Student: An exposed phenylalanine, flanked by charged side chains, marks this site on the hydrogenase maturation protease from Kosmotoga.

The target sequence is: MKLRKRQVLFVGLGNPLRSDDTAGLLIIDRILEFPLSENWKAVKCYQTPENYLDALSKGKHDVIVFIDTVQGIEENYRIYEKEEIRDFSFSTHSFGLASIIDFLNRKKRFEIYLVGLRPAVLSLGTTLSLEMKRIIETIVKGFERECRK

The starting minibinder is: MTKEEKIEILKILIDDLFEQVSQTISALKELAKTNDPDEIDKIELVLKGKAALIEDIKNTFKEVVDSL

Predicted structure:
Amino acid sequence: MKLRKRQVLFVGLGNPLRSDDTAGLLIIDRILEFPLSENWKAVKCYQTPENYLDALSKGKHDVIVFIDTVQGIEENYRIYEKEEIRDFSFSTHSFGLASIIDFLNRKKRFEIYLVGLRPAVLSLGTTLSLEMKRIIETIVKGFERECRK
Amino acid sequence: MTKEEKIEILKILIDDLFEQVSQTISALKELAKTNDPDEIDKIELVLKGKAALIEDIKNTFKEVVDSL
Repeated sequence: MKLRKRQVLFVGLGNPLRSDDTAGLLIIDRILEFPLSENWKAVKCYQTPENYLDALSKGKHDVIVFIDTVQGIEENYRIYEKEEIRDFSFSTHSFGLASIIDFLNRKKRFEIYLVGLRPAVLSLGTTLSLEMKRIIETIVKGFERECRK
Repeated sequence: MTKEEKIEILKILIDDLFEQVSQTISALKELAKTNDPDEIDKIELVLKGKAALIEDIKNTFKEVVDSL
């Protein structure tokens, strides 16, 4: 995934009541703490990216990076391309994303990625697992390096 | 979580539910007035997302109650 000098919109998805499922939202908060390049923008869509279709489809960006938890992956995180997302076997959060991607593809030729984070805990709660805290730091450091060159 | 924290979450969930119902009614009104296929596509995605969110709010509410 090459993001340097690209027009990128980062999109955080998640449920802040479900422990590690808030991770995509927290990564957006961390990205927004950077002095972002003019090329990068970020938005939190929570559980309802459908409410943000104008923000997702309009503007200068030609790359969209969704950030969300994905169950069933063996890695700490995995980067999916839009073709892989359309073939997604069911997860509770990513189910509607295929429809969002179909809408976006009708508007413009976007490059679309999903940074899928492996959750350790998805029960009710506002506390992150130690495993997810480490994943968030890895992802944030990676984005920070890309932002600074 | 404490019982007090769970009760506070229940209050938040009921507020969220009513907000989604209100937004659903607004989206349905817009759908009835709109003839633009692009706007219809957007509204239908919004409605699908709200149906899913309402179901999730309901299930979460029951889960919190069961854990009291």

How do they meet?

Tutor: The binder's second helix runs from that residue, target F103, past target Q47 to the loops bearing R18 and L124. Every structure and binding effect here, however believable, is computed rather than measured.

Student: What does F18M/L45I/L53Y do? Binder F18 has no lasting target contact, L45 rests on target L53, S99 and F103, and the binder's own L53 meets target Q47.

Tutor: It is predicted to be helpful and becomes the running best. I45 keeps target L53 and F103, Y53 covers target Q47 and T48, and M18 stays uninvolved. The broader tyrosine may help, but no swap can be credited alone.

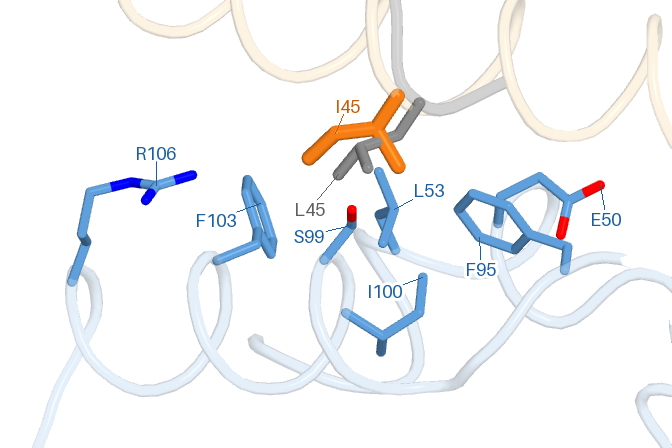
L45I, with the old side chain gray, the new one orange, and target residues including L53, S99 and F103 blue. Each close-up shows one of several predicted models, with close polar atoms joined by dashes; the text counts only contacts that most of the models share.

Student: And I9L/K50Q/A52S on top of that? I9 touches target L17, K50 hydrogen-bonds to target N51, and A52 lies against target S94 and F95.

Tutor: This variant is less likely to bind, by the model. L9 keeps its partner, but Q50 only grazes target N51 and S52 loses target F95. Either loss could be responsible.

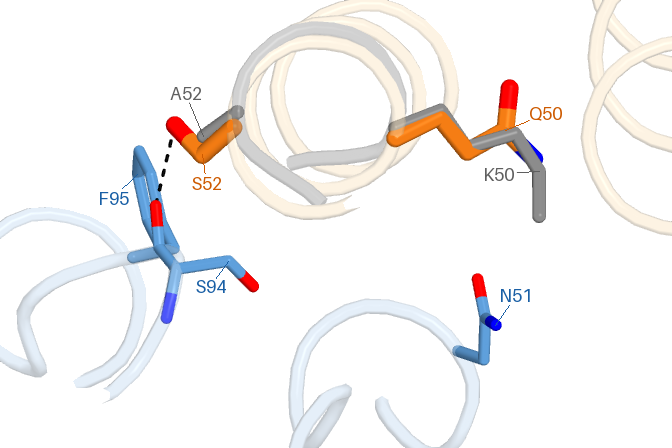
A52S and K50Q beside target N51, S94 and F95.

Student: Binder I45 sits on target L53 and F103, A52 on target S94 and F95, and T60 skims target R18 and L124. What about I45A/A52H/T60R?

Tutor: It is predicted to be very harmful. The binder cannot be placed reliably, so there are no new contacts to read. Possibly alanine gives up hydrophobic surface while the larger residues crowd the interface.

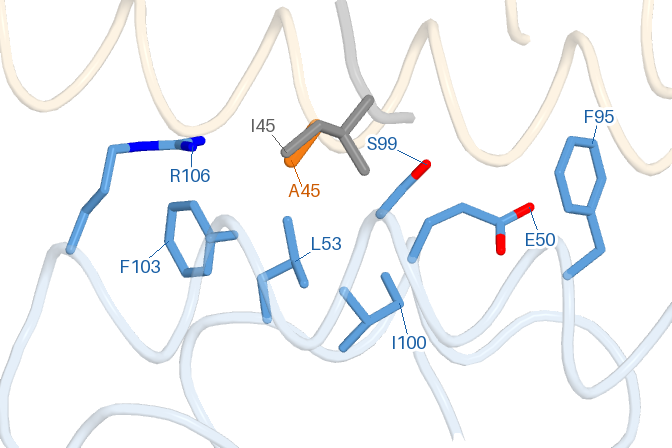
I45A facing target L53, F95 and F103.

Student: How does V64R fare alone? The valine leans on target L124.

Tutor: By the model, binding is much less likely. R64 still reaches target L124, and the hydrogen bond to target Q47 passes from binder D56 to Y53. Those contacts hardly explain the drop, though a long charged group may sit poorly beside leucine.

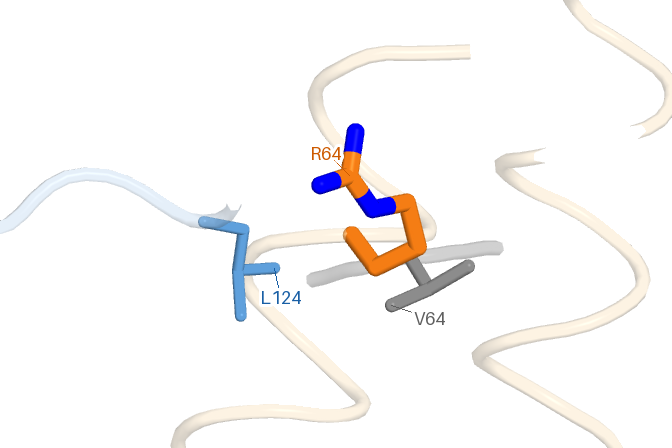
V64R next to target L124.

Student: Binder G49 only brushes target E50 and F95. What happens with G49A?

Tutor: The swap is predicted to be helpful and joins the running best. A49 settles against target E50, as does binder V46, and K50 forms a salt bridge with it. Binder Q23 gains a hydrogen bond to target N51, though D56 loses its bond to target Q47. The methyl probably fills a small gap and steadies the helix.

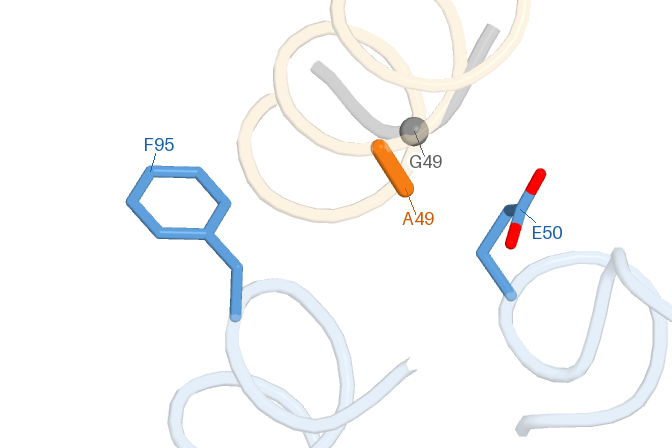
G49A with target E50 and F95.

Student: What of I45M/Y53H/E63M? I45 covers target L53 and F103, Y53 engages target Q47 and T48, and E63 pairs with target R18 while touching L124.

Tutor: The model makes this one much less likely to bind. M45 adds target S99 and I100, but H53 loses target Q47, M63 cannot form the salt bridge, and binder D38 parts from target K107. Extra packing apparently cannot repay the lost polar contacts.

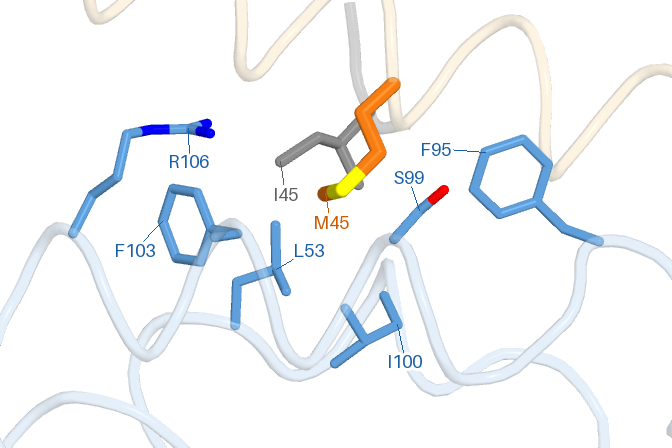
I45M among target L53, S99, I100 and F103.

Student: And Y53S alone, replacing the tyrosine that lies across target Q47 and T48 and hydrogen-bonds to the former?

Tutor: That is predicted to be harmful. Serine scarcely reaches target T48 and E50, suggesting that a hydroxyl is little use here without the ring's length and surface.

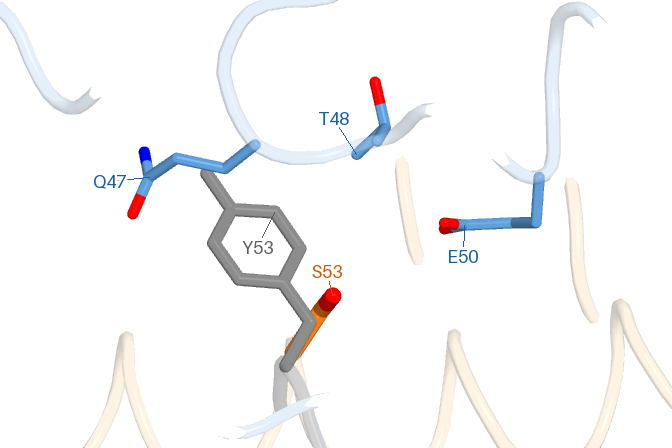
Y53S near target Q47, T48 and E50.

Student: Binder K42 rests on target L53 and F103 and pairs with D54. Binder A49 and K50 meet target E50, with K50 also bonding to target N51. What does K42N/A49V/K50T give?

Tutor: A variant far less likely to bind, by the model, with no dependable placement. It removes two salt-bridging lysines and adds branched residues that favor helices less, any of which might contribute.

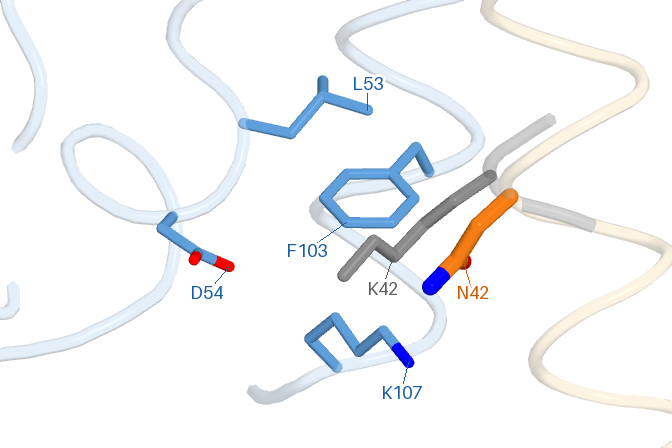
K42N with target L53, D54, F103 and K107.

Student: How about D41Y/I45V/K50P? D41 pairs with target R106, I45 touches target L53 and F103, and K50 holds target E50 and N51.

Tutor: The combination is predicted to be harmful. Y41 lies against target F103 and R106, V45 trades target F103 for S99, and P50 has no stable partner. Proline removes a salt bridge and may also distort the helix.

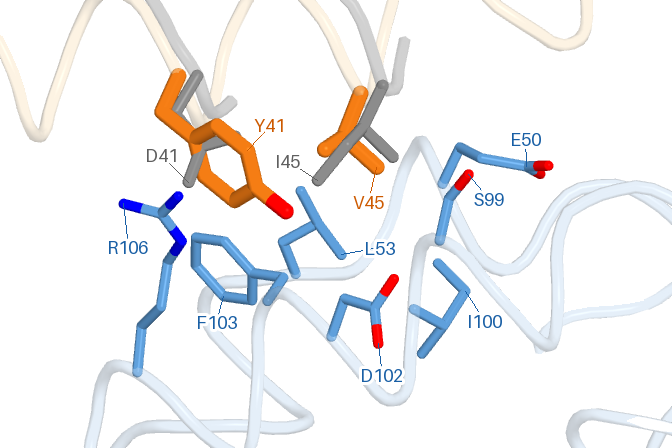
I45V and D41Y opposite target L53, S99, F103 and R106.

Student: Binder D38 forms a salt bridge with target K107. Does D38E matter?

Tutor: It is predicted to be harmless, with no real gain, so the running best keeps D38. Glutamate makes the same bridge, which seems to tolerate the extra length.

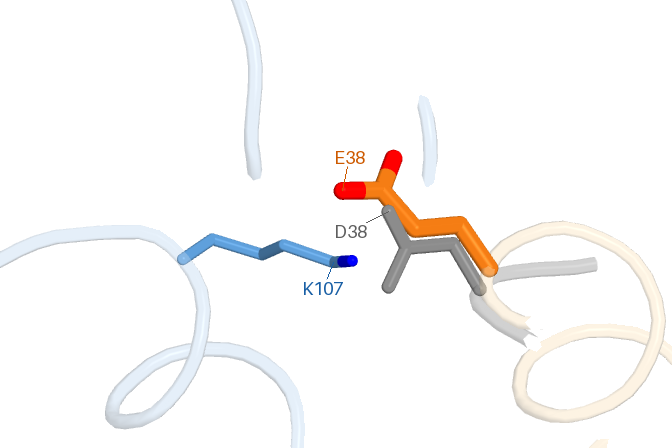
D38E beside target K107.

Student: And E63D, where the glutamate pairs with target R18 and rests on L124?

Tutor: Binding becomes less likely, by the model. Aspartate keeps the bridge but loses target L124, so glutamate's extra methylene probably supplies useful packing.

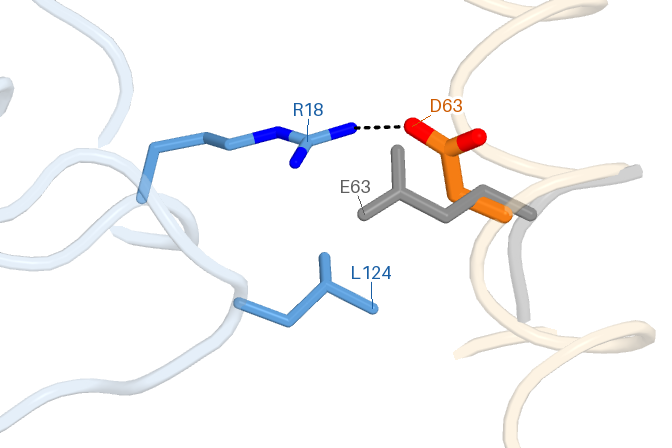
E63D with target R18 and L124.

Student: What about D41Q/K42F/Y53I? D41 and K42 pair with target R106 and D54 respectively, and Y53 hydrogen-bonds to target Q47.

Tutor: Together they are predicted to be very harmful. Q41 hydrogen-bonds to target R106, and F42 and I53 preserve the old packing, but both salt bridges and the tyrosine's bond vanish, as does binder D38's bridge. Nonpolar contact alone seems insufficient on this charged surface.

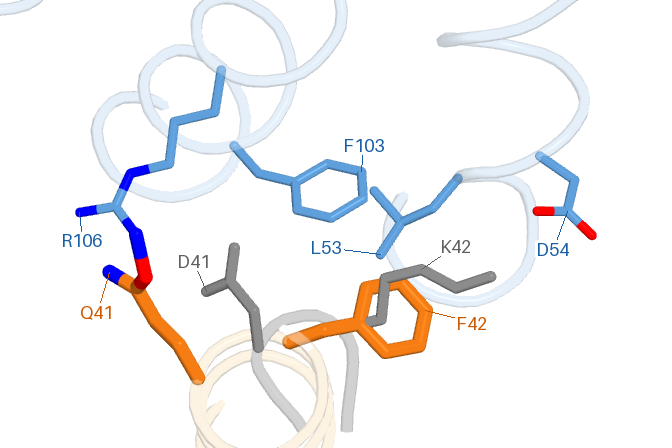
K42F and D41Q near target L53, D54, F103 and R106.

Student: Binder D38 pairs with target K107, D56 grazes target Q47, and E63 pairs with target R18. How does D38Y/D56G/E63R do?

Tutor: It is much less likely to bind, by the model. Y38 gains several partners, including target F103, but G56 has none and R63 puts positive charge beside target R18. Repulsion and a looser helix are plausible causes.

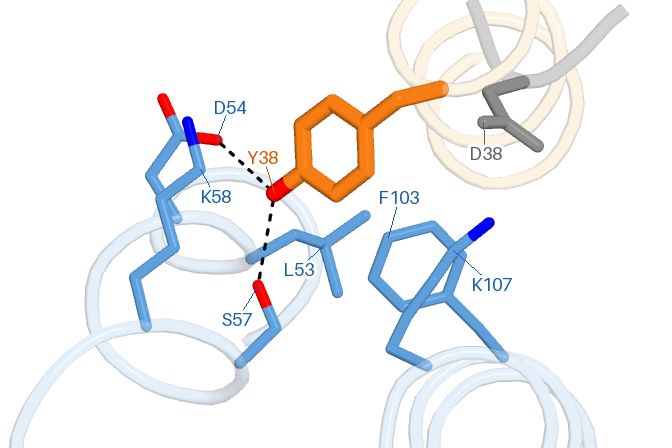
D38Y among target D54, S57, K58, F103 and K107.

Student: And D38V/V46T/V64S, whose old residues contact target K107, E50 and L124 respectively?

Tutor: This variant is predicted to be harmless, though it is not carried forward. All three contacts fade, while binder I12 gains target L17. They seem dispensable, which suggests that V64R's trouble comes from adding arginine more than from losing valine.

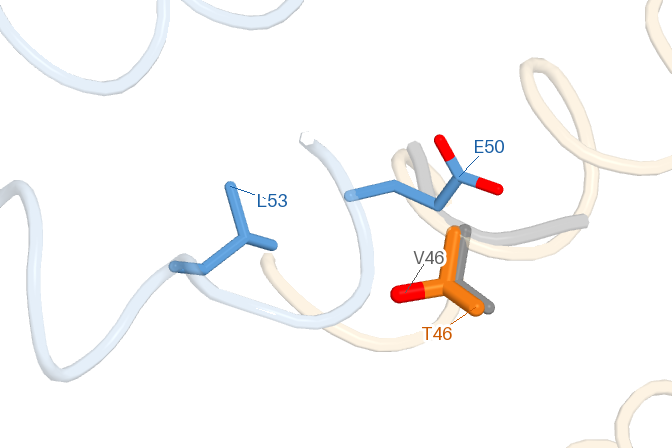
V46T beside target E50 and L53.

Student: What does D16N/E30K/D56E do? Binder D16 and E30 have no regular target partners, and D56 only skims target Q47.

Tutor: The model finds it more likely to bind, and it becomes the running best. E56 hydrogen-bonds to target Q47, presumably through its longer reach. N16 and K30 remain off the interface, but they make the binder less negative and could share the credit.

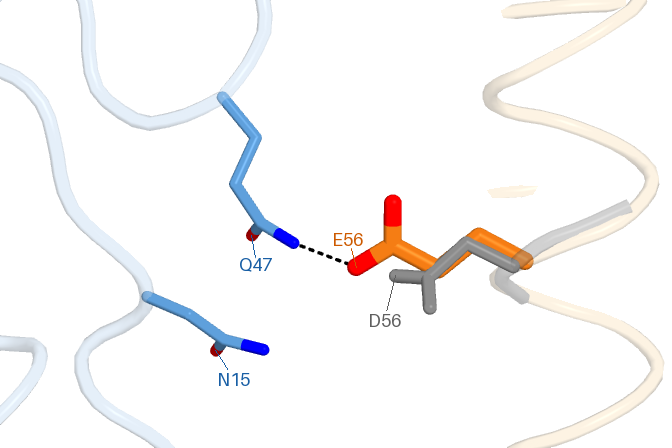
D56E with target N15 and Q47.

Student: What about A49H/K50S/E63M? A49 touches target E50, K50 holds target E50 and N51, and E63 meets target R18 and L124.

Tutor: These swaps are predicted to be very harmful. H49 hydrogen-bonds to target E50 and S99 and touches F95 and I100, yet the salt bridges from binder positions 50 and 63 disappear. Their loss may outweigh the gains, or histidine may be too bulky.

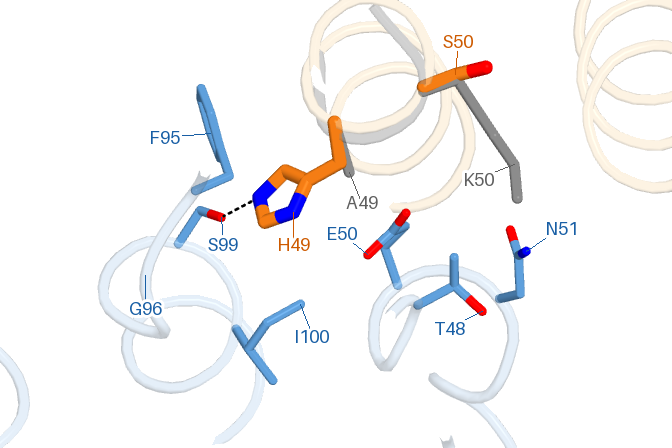
A49H and K50S facing target E50, N51, F95, S99 and I100.

Student: What does D38Y do by itself, replacing the aspartate paired with target K107?

Tutor: Binding is about as likely as before, by the model, and D38 stays. Y38 hydrogen-bonds to target D54 and S57 and lies against K58, F103 and K107, perhaps just offsetting the lost bridge. This points to the other two swaps as the trouble in D38Y/D56G/E63R.

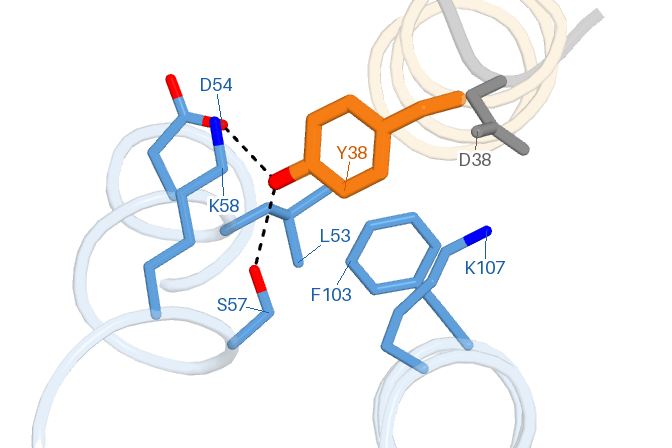
D38Y alongside target D54, S57, K58, F103 and K107.

Student: Binder K50 lies along target E50, pairs with its charge and bonds to target N51. How does K50R compare?

Tutor: It is predicted to be very harmful. Arginine retains only the bond to target N51. The charge is unchanged, so its broad, flat tip probably cannot fit where lysine's does.

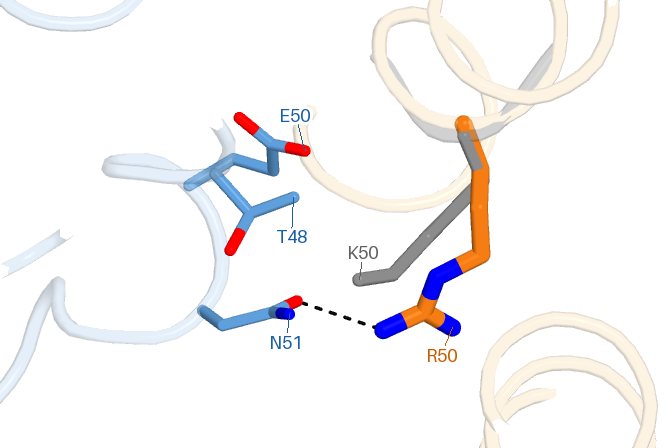
K50R near target T48, E50 and N51.

Student: And K50Y/Y53H/V64E? K50 holds target E50 and N51, Y53 covers target Q47 and T48, and V64 touches target L124.

Tutor: By the model, it is far less likely to bind. Y50 keeps only target N51, H53 shifts from target Q47 toward E50, and E64 stays on target L124. Binder Q23 and E56 also lose their hydrogen bonds, so a disrupted polar network is a likely cause.

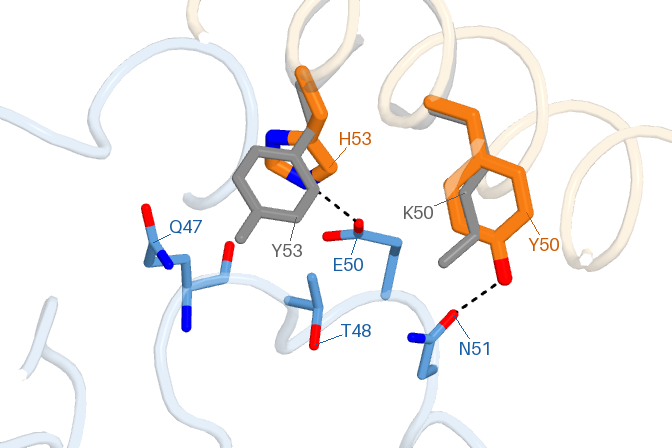
Y53H and K50Y with target Q47, T48, E50 and N51.

Student: Which design is best overall?

Tutor: The one carrying F18M/L45I/L53Y, G49A and D16N/E30K/D56E. By the model, it is far more likely to bind than the start, and its interface is predicted with confidence.

Its sequence is: MTKEEKIEILKILIDNLMEQVSQTISALKKLAKTNDPDEIDKIEIVLKAKAAYIEEIKNTFKEVVDSL

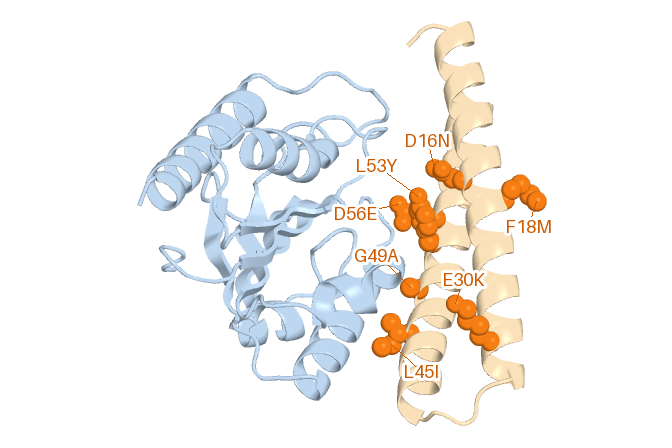
The final complex, with the target pale blue, the binder pale orange, and side chains that differ from the start as orange spheres.

Student: So what does this target want from a binder?

Tutor: The predictions favor a helix fitted closely to target Q47, T48, E50 and N51. Single swaps support a small alanine at binder position 49, lysine at 50 and tyrosine at 53, plus glutamate at 63 to reach both target R18 and L124.

Less directly, combined swaps support isoleucine at 45 on target L53 and F103, alanine at 52 on target F95, glutamate at 56 for target Q47, and aspartate at 41 and lysine at 42 opposite target R106 and D54. Binder position 38 is tolerant.

The predictions disfavor arginine at 50 or 64, shorter side chains at 53 or 63, and probably positive charge facing target R18 or proline and glycine in the contact helix. Keeping a charge or adding contacts is no guarantee, because length and shape appear to matter too.